Student: The target is shikimate kinase from Eubacteriales: MNLKILLIGMPGCGKTSLGKRAAKSLDFSFVDLDEEIEKSQNKSINDIFTENGEEYFRRLETEKLKEFCSVPQNKDIIISTGGGVVKNNINIENAKFLGGYIIFIDRPLNFIMEDVDTSDRPLLKDGADKLISLYSERYELYRDAADYIITNNMSFAEVLKEIINHIKTLSDK

The starting nanobody, numbered sequentially along its chain, is: QVQLVESGGGLVQPGRSLRLSCAASGYIIRFKAMAWYRQAPGKQRELVASITGNDITRYADSVKGRFTISRDNGKNTVYLQMNSLKPEDTAVYYCNVRYRGYWGQGTQVTVSS

Modelled complex:
Amino acid sequence: MNLKILLIGMPGCGKTSLGKRAAKSLDFSFVDLDEEIEKSQNKSINDIFTENGEEYFRRLETEKLKEFCSVPQNKDIIISTGGGVVKNNINIENAKFLGGYIIFIDRPLNFIMEDVDTSDRPLLKDGADKLISLYSERYELYRDAADYIITNNMSFAEVLKEIINHIKTLSDK
Amino acid sequence: QVQLVESGGGLVQPGRSLRLSCAASGYIIRFKAMAWYRQAPGKQRELVASITGNDITRYADSVKGRFTISRDNGKNTVYLQMNSLKPEDTAVYYCNVRYRGYWGQGTQVTVSS
Repeated sequence: MNLKILLIGMPGCGKTSLGKRAAKSLDFSFVDLDEEIEKSQNKSINDIFTENGEEYFRRLETEKLKEFCSVPQNKDIIISTGGGVVKNNINIENAKFLGGYIIFIDRPLNFIMEDVDTSDRPLLKDGADKLISLYSERYELYRDAADYIITNNMSFAEVLKEIINHIKTLSDK
Repeated sequence: QVQLVESGGGLVQPGRSLRLSCAASGYIIRFKAMAWYRQAPGKQRELVASITGNDITRYADSVKGRFTISRDNGKNTVYLQMNSLKPEDTAVYYCNVRYRGYWGQGTQVTVSS
């Protein structure tokens, strides 16, 4: 059975950048779930929210996550999820039922706030108060969902090495 | 074949202690998330304690400060130390491998005068 690794965490925690690099190193497939939703709808996440609402986006998120967890892949896969995937517990239940392994990338909030380039992250353009609110809402949800927690408070290379080494242990019987 | 075998349950008086064990075979628990659940008669199964692959623990509010989850990788075994037991802790206790959802058969804990 192929490995299915799901990365969860706050916006700006490094899910996509670390996930892409880990996948390349492990010869795994890589998927960014938000990008796949955008491709399927032929429009941005912002436009989906504006035109169809958040509830519609969350249904697409649930469907697309289930899709990538359901079918045997040719390769092992790393899936970078949106920061809000944990808002609907059904996503976590589906992932675990379908053999998904959940890694929480825990980047301390102060580090995320220092890293912020607000022009590249529309949610982060609302300022520090919004980010604090999201953190308060979601942090315990990430911890509850996780099979493994990686604190991203080190160099990119050190965090990447820990991710890769841990995933390698999952191939054992 | 993955097997989880719980043991250490029994009948005890309130205020006493028990230690539950969950021995795994066919699955190496080192670096894997493990949990204990319990189910009282007529109730839904509830999470009691969990431990991540890197030993970060979490507890239900009702047991926090009284119960401790731990593992011994050399014995491929997870433990639940249950102190200051109360009648409301009476339940069948189940061990669980969070990844892939493997479950044990359960062990009965009864706390009664």

Tutor: Every structure here, and every gain, loss or tie, is computed rather than measured.

Student: Is the nanobody predicted to bind better with R98->Q/Y99->N?

Tutor: Yes, better. The starting design has no reliable placement on the target. With these CDR3 edits, Q98 makes a backbone hydrogen bond to the target's K96, and N99 rests against the target's helical residues I92 and K96. Neither edit can be credited alone. This mutant becomes the parent sequence.

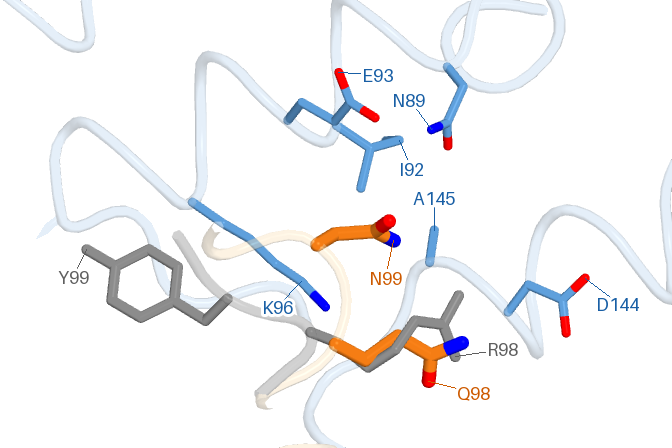
R98->Q/Y99->N near the target's I92, K96 and D144, with old side chains gray, new ones orange and target residues blue. These views use one predicted model apiece and draw its polar contacts as dashes; only those that persist from model to model count as bonds in the text.

Student: Tell me plainly whether A33->L/G53->K helps or harms predicted binding.

Tutor: It harms it badly, and the mutant has no convincing pose. In the parent sequence, A33 in CDR1 and G53 in CDR2 both hydrogen-bond through their backbones to the target's loop residue D147. Such a close approach probably leaves little room for larger side chains, though either edit could be responsible.

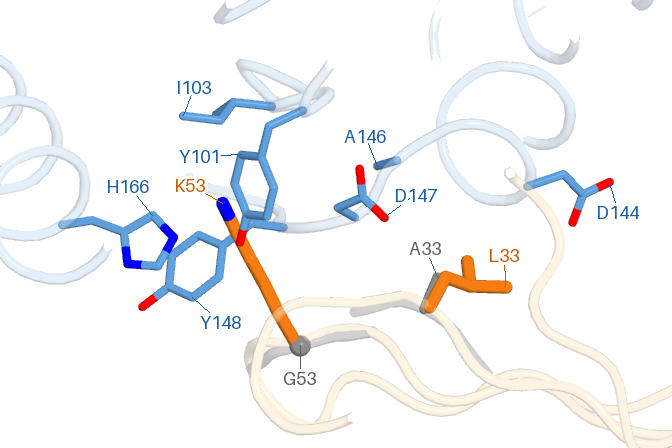
A33->L/G53->K near the target's Y101, D147 and Y148.

Student: Evaluate G53->S/N99->G: is the prediction a better, worse or equivalent binder?

Tutor: A much worse binder, with no dependable placement. Serine may crowd the spot where G53 meets the backbone of the target's D147, while glycine removes the side chain lying against the target's I92 and K96. We can't separate the effects.

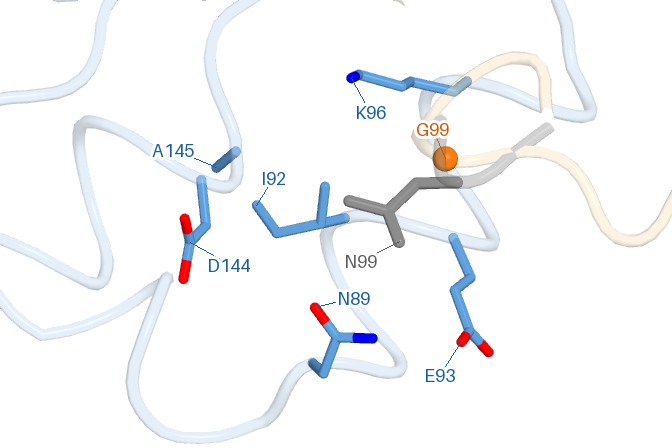
N99->G near the target's I92, E93 and K96.

Student: Should we expect better binding with R58->S/N99->G?

Tutor: No, far worse, and again no pose can be trusted. R58 in CDR2 forms salt bridges with the target's E140 and D144, an acidic patch on a helix. Serine is uncharged and too short to replace it. That is a plausible cause, but the N99 side chain disappears too.

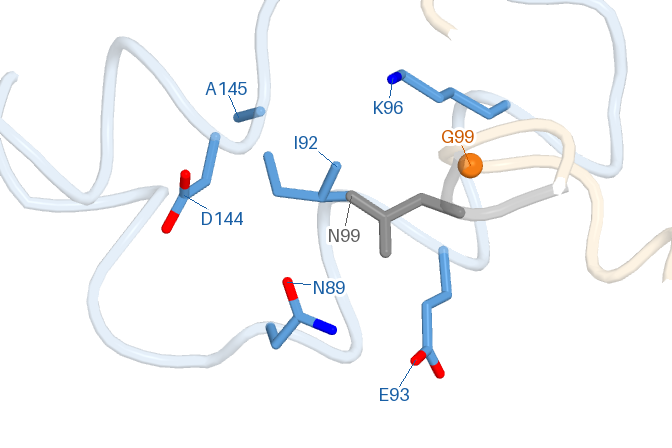
N99->G beside the target's I92, K96 and D144.

Student: Does T57->Y/R58->N help or harm the modelled binding?

Tutor: It harms it. Y57 keeps the backbone hydrogen bond that T57 makes to the target's R143. N58 hydrogen-bonds to the target's D144, but the salt bridges are gone, as is the bond from the binder's A33 to D147. A neutral amide seems a poor substitute for arginine facing these acids, although the tyrosine may contribute. The parent sequence stays.

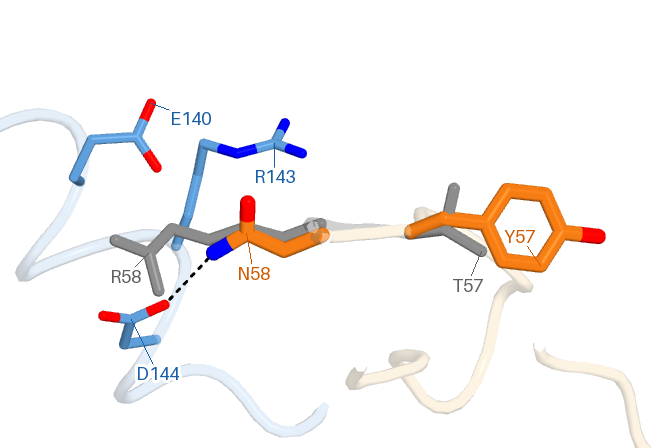
T57->Y/R58->N near the target's E140, R143 and D144.

Student: How does R30->I/N54->L come out in the predictions: better, worse or equivalent?

Tutor: Far worse, with no settled pose. R30 in CDR1 only grazes the target's K173. N54 in CDR2 does more, lying against the target's strand at Y148 and hydrogen-bonding to the backbone of I149. A leucine side chain cannot hydrogen-bond, so I suspect that edit more.

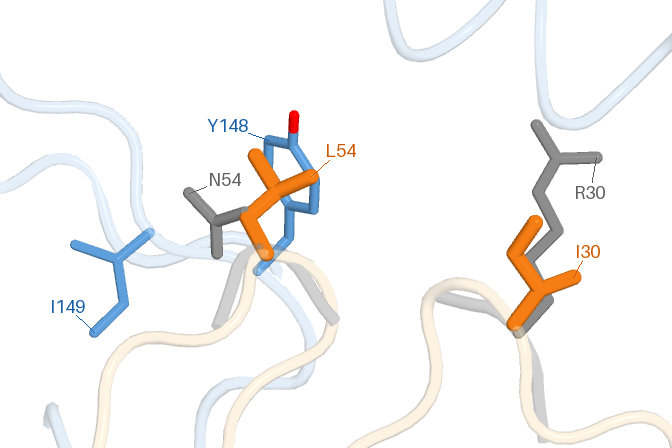
R30->I/N54->L with the target's Y148 and I149.

Student: Is binding predicted to improve with K32->H/Q98->R?

Tutor: Yes, it improves. In CDR1, H32 sits against the target's Y101, as the lysine does. Position 98 trades its backbone bond to the target's K96 for packing and a salt bridge with D144. Another positive charge plausibly suits the acidic patch, but histidine may share the credit. The gain comes despite the binder's R58 now lying near the target's like-charged R143. Both edits enter the parent sequence.

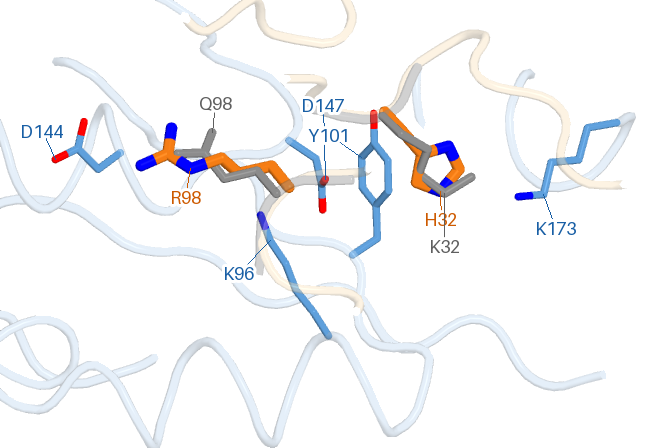
K32->H/Q98->R near the target's K96, Y101 and D144.

Student: Plainly, is I28->D/D55->G expected to help or harm?

Tutor: Neither, really. I28 in CDR1 has no lasting contact, and D28 merely brushes the target's K173. Position 55 in CDR2 makes no persistent contact as either residue. Both seem peripheral in this pose, and the parent sequence is unchanged.

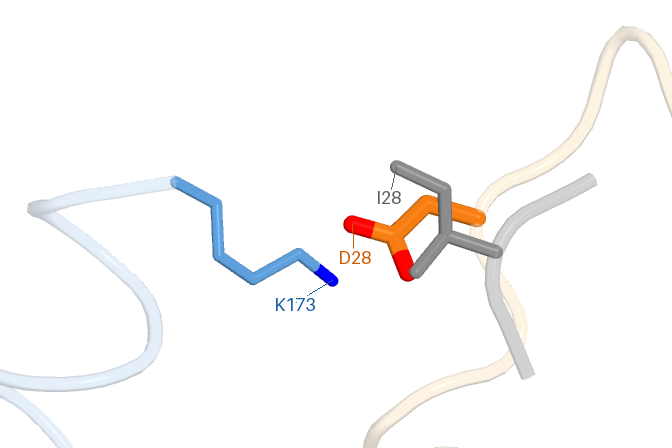
I28->D near the target's K173.

Student: Evaluate R98->S/N99->D: better, worse or equivalent as modelled?

Tutor: Much worse, and the placement becomes unreliable. Serine gives up the salt bridge from R98 to the target's D144. Aspartate replaces an asparagine touching the target's K96, which sounds attractive, but the target's E93 and D144 are also nearby. Making CDR3 more negative probably suits this surface poorly.

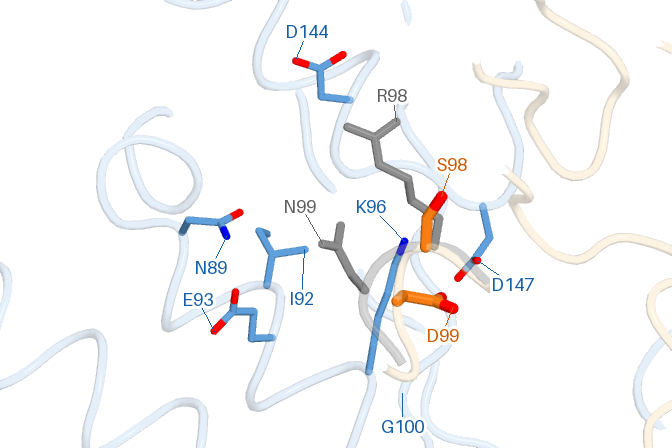
R98->S/N99->D near the target's E93, K96 and D144.

Student: Does H32->L/N99->G give better predicted binding?

Tutor: Yes, better. L32 keeps the contact with the target's Y101, and a hydrophobic side chain may fit that ring more comfortably. G99 trades packing against the target's K96 for glancing contacts with E93, K96 and F97. The binder's R98 gains a backbone bond to K96, while its R30 comes near the like-charged K173. Glycine at 99 is evidently tolerable here, which casts more suspicion on the earlier G53->S and R58->S. This is the new parent sequence.

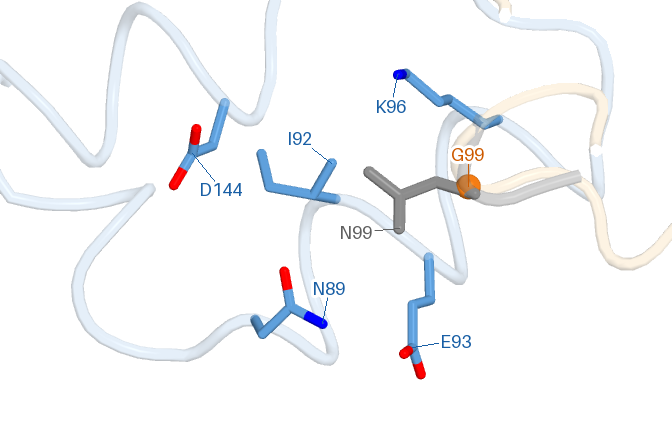
N99->G near the target's I92, E93 and K96.

Student: Tell me whether I28->D/L32->H helps or harms in the predictions.

Tutor: It harms. D28 just skims the target's K173, where isoleucine has no regular contact, and H32 still lies against the target's Y101. The binder's R100 even gains a hydrogen bond to the target's K96 backbone. These contacts don't explain the decline, though losing leucine is a candidate.

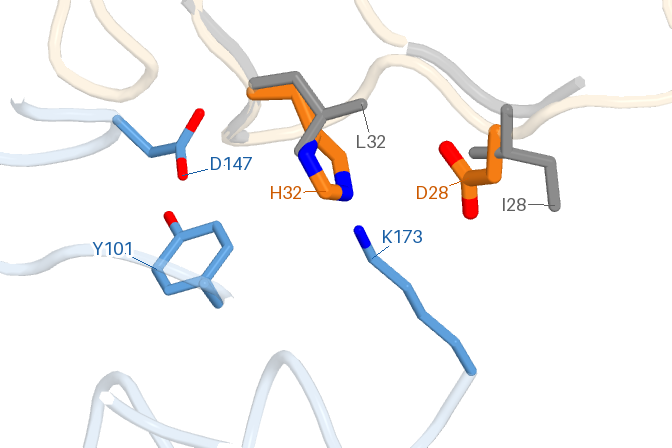
I28->D/L32->H near the target's Y101, D147 and K173.

Student: And L32->H/D55->G: a better, worse or equivalent predicted binder?

Tutor: A worse binder. Position 32 still meets the target's Y101, and 55 remains out of steady contact. The binder's T52 gains packing against D147 and its R30 leaves the like-charged K173, neither of which looks harmful. But both mutants restoring histidine do worse, and their other edits were neutral together earlier. I infer that leucine is the better partner for Y101, so the parent sequence keeps it.

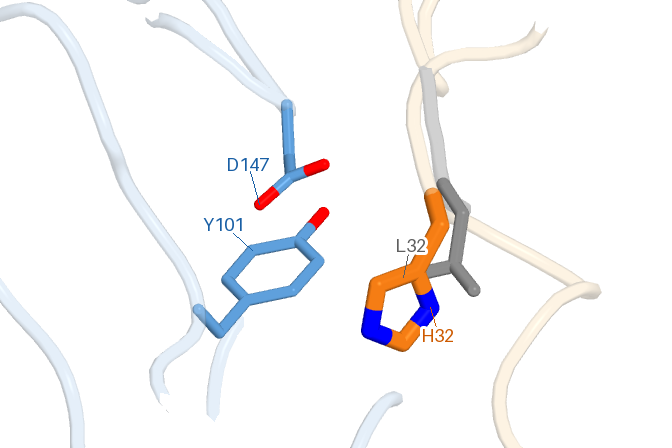
L32->H near the target's Y101 and D147.

Student: Is the nanobody expected to bind better with I28->D/G99->Y?

Tutor: Yes, better. Where glycine hardly reaches the target, Y99 lies across its I92, E93, K96 and D144 and hydrogen-bonds to D144. Tyrosine offers both a broad ring and a polar tip for this mixed surface. D28 now packs against the target's K173, and the binder's R30 exchanges its like-charge encounter there for a backbone hydrogen bond. R98 loses its backbone bond to K96. The tyrosine looks important, but isn't tested alone. Both edits join the parent sequence.

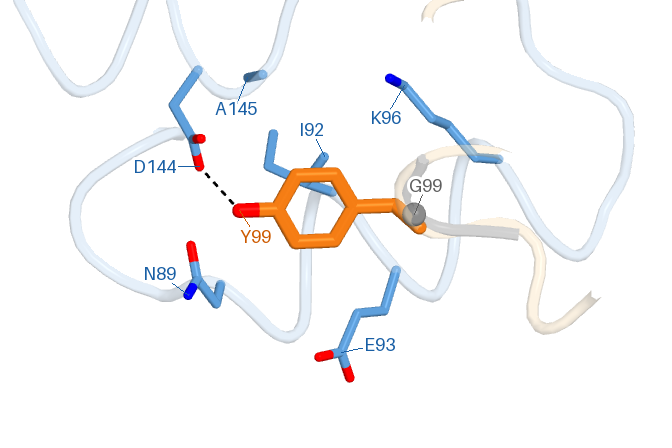
G99->Y near the target's I92, E93, K96 and D144.

Student: Does I56->T/Y99->V help or harm computed binding?

Tutor: It harms it greatly, and the nanobody shifts. T56 in CDR2 still touches the target's I149, as isoleucine does. V99, however, leaves the tyrosine's site for the target's Y101 and L170. The binder's F31 and R30 lose their backbone bonds to Y101 and K173, and new contacts, including a salt bridge from D28 to K173, don't compensate. Valine may fit the old site poorly, but size alone can't explain it, since glycine is tolerated in an earlier parent sequence. Threonine may matter too.

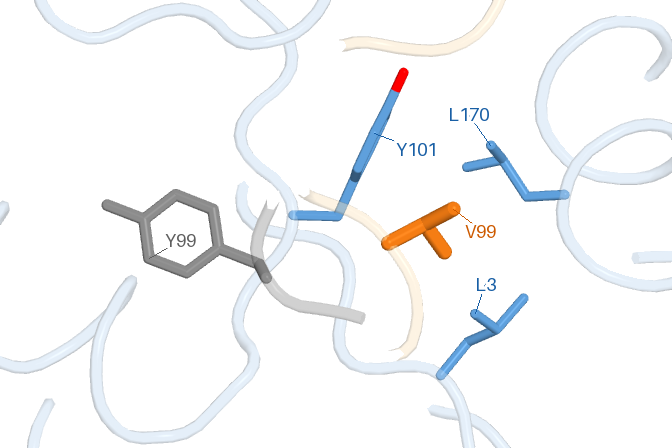
Y99->V with the target's L3, Y101 and L170.

Student: Evaluate G53->A/R98->F: better, worse or equivalent by prediction?

Tutor: Far worse, with no credible pose. Phenylalanine cannot replace the salt bridge from R98 to the target's D144, and even alanine's methyl may disturb the backbone pairing of G53 with the target's D147. Every replacement of G53 loses the pose, though always alongside another edit.

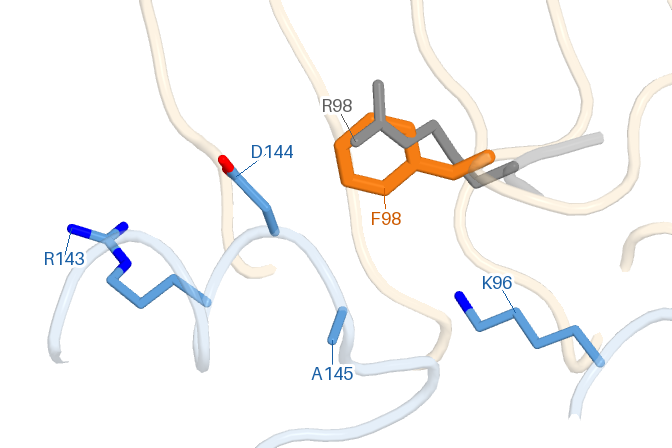
R98->F near the target's K96, R143 and D144.

Student: Is predicted binding better with R100->D/G101->F?

Tutor: No, far worse, and the pose moves. The binder's R100 in CDR3 forms a salt bridge with the target's D147, hydrogen-bonds to the target's G100 backbone and packs against K96 despite their like charges. D100 holds none of these, perhaps because it is short and repelled by D147. The binder's F101 only grazes the target's F97, where glycine has no stable contact. The binder's Y99 also loses its K96 packing and D144 bond, and D28 its packing on K173.

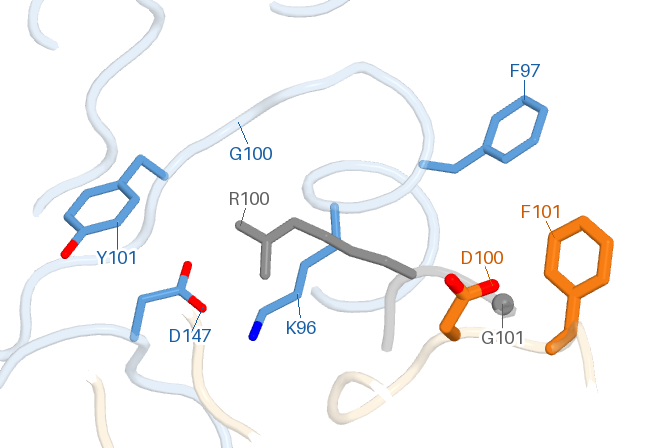
The binder's R100->D/G101->F near the target's K96, F97, G100 and D147.

Student: Which design comes out best overall?

Tutor: The parent sequence established by I28->D/G99->Y: QVQLVESGGGLVQPGRSLRLSCAASGYDIRFLAMAWYRQAPGKQRELVASITGNDITRYADSVKGRFTISRDNGKNTVYLQMNSLKPEDTAVYYCNVRYRGYWGQGTQVTVSS

It has a confidently modelled interface and is predicted to bind far better than the start. Yet it differs only by I28->D/K32->L, because R98 and Y99 have both returned. The same CDR3 fares very differently with a changed CDR1.

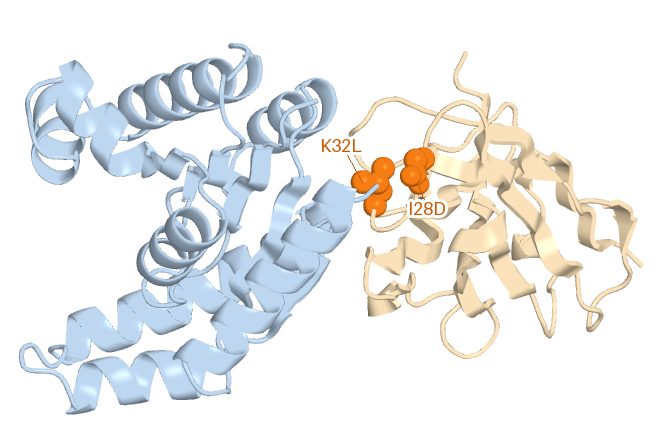
The final complex, with the target pale blue, the binder pale orange and the side chains changed by I28->D/K32->L as orange spheres.

Student: So what does this target want from a binder?

Tutor: The predictions favor arginines facing its acids: R58 toward E140 and D144, R98 toward D144, and R100 toward D147. They favor small A33 and G53 for backbone bonds to the target's D147, with N54 bonding to I149 and T52 and I56 packing against it.

In CDR1, they favor leucine at 32 against the target's Y101. F31, never varied, also packs against Y101 and reaches the target's H166, T169, L170 and K173, while D28 and R30 meet K173. With that CDR1, tyrosine at 99 suits the target's I92, E93, K96 and D144.

They argue against enlarging 33 or 53, putting a nonpolar residue at 54, removing the arginines at 58, 98 and 100, or adding acids to CDR3. Since every mutant pairs two edits, each of these preferences is an inference.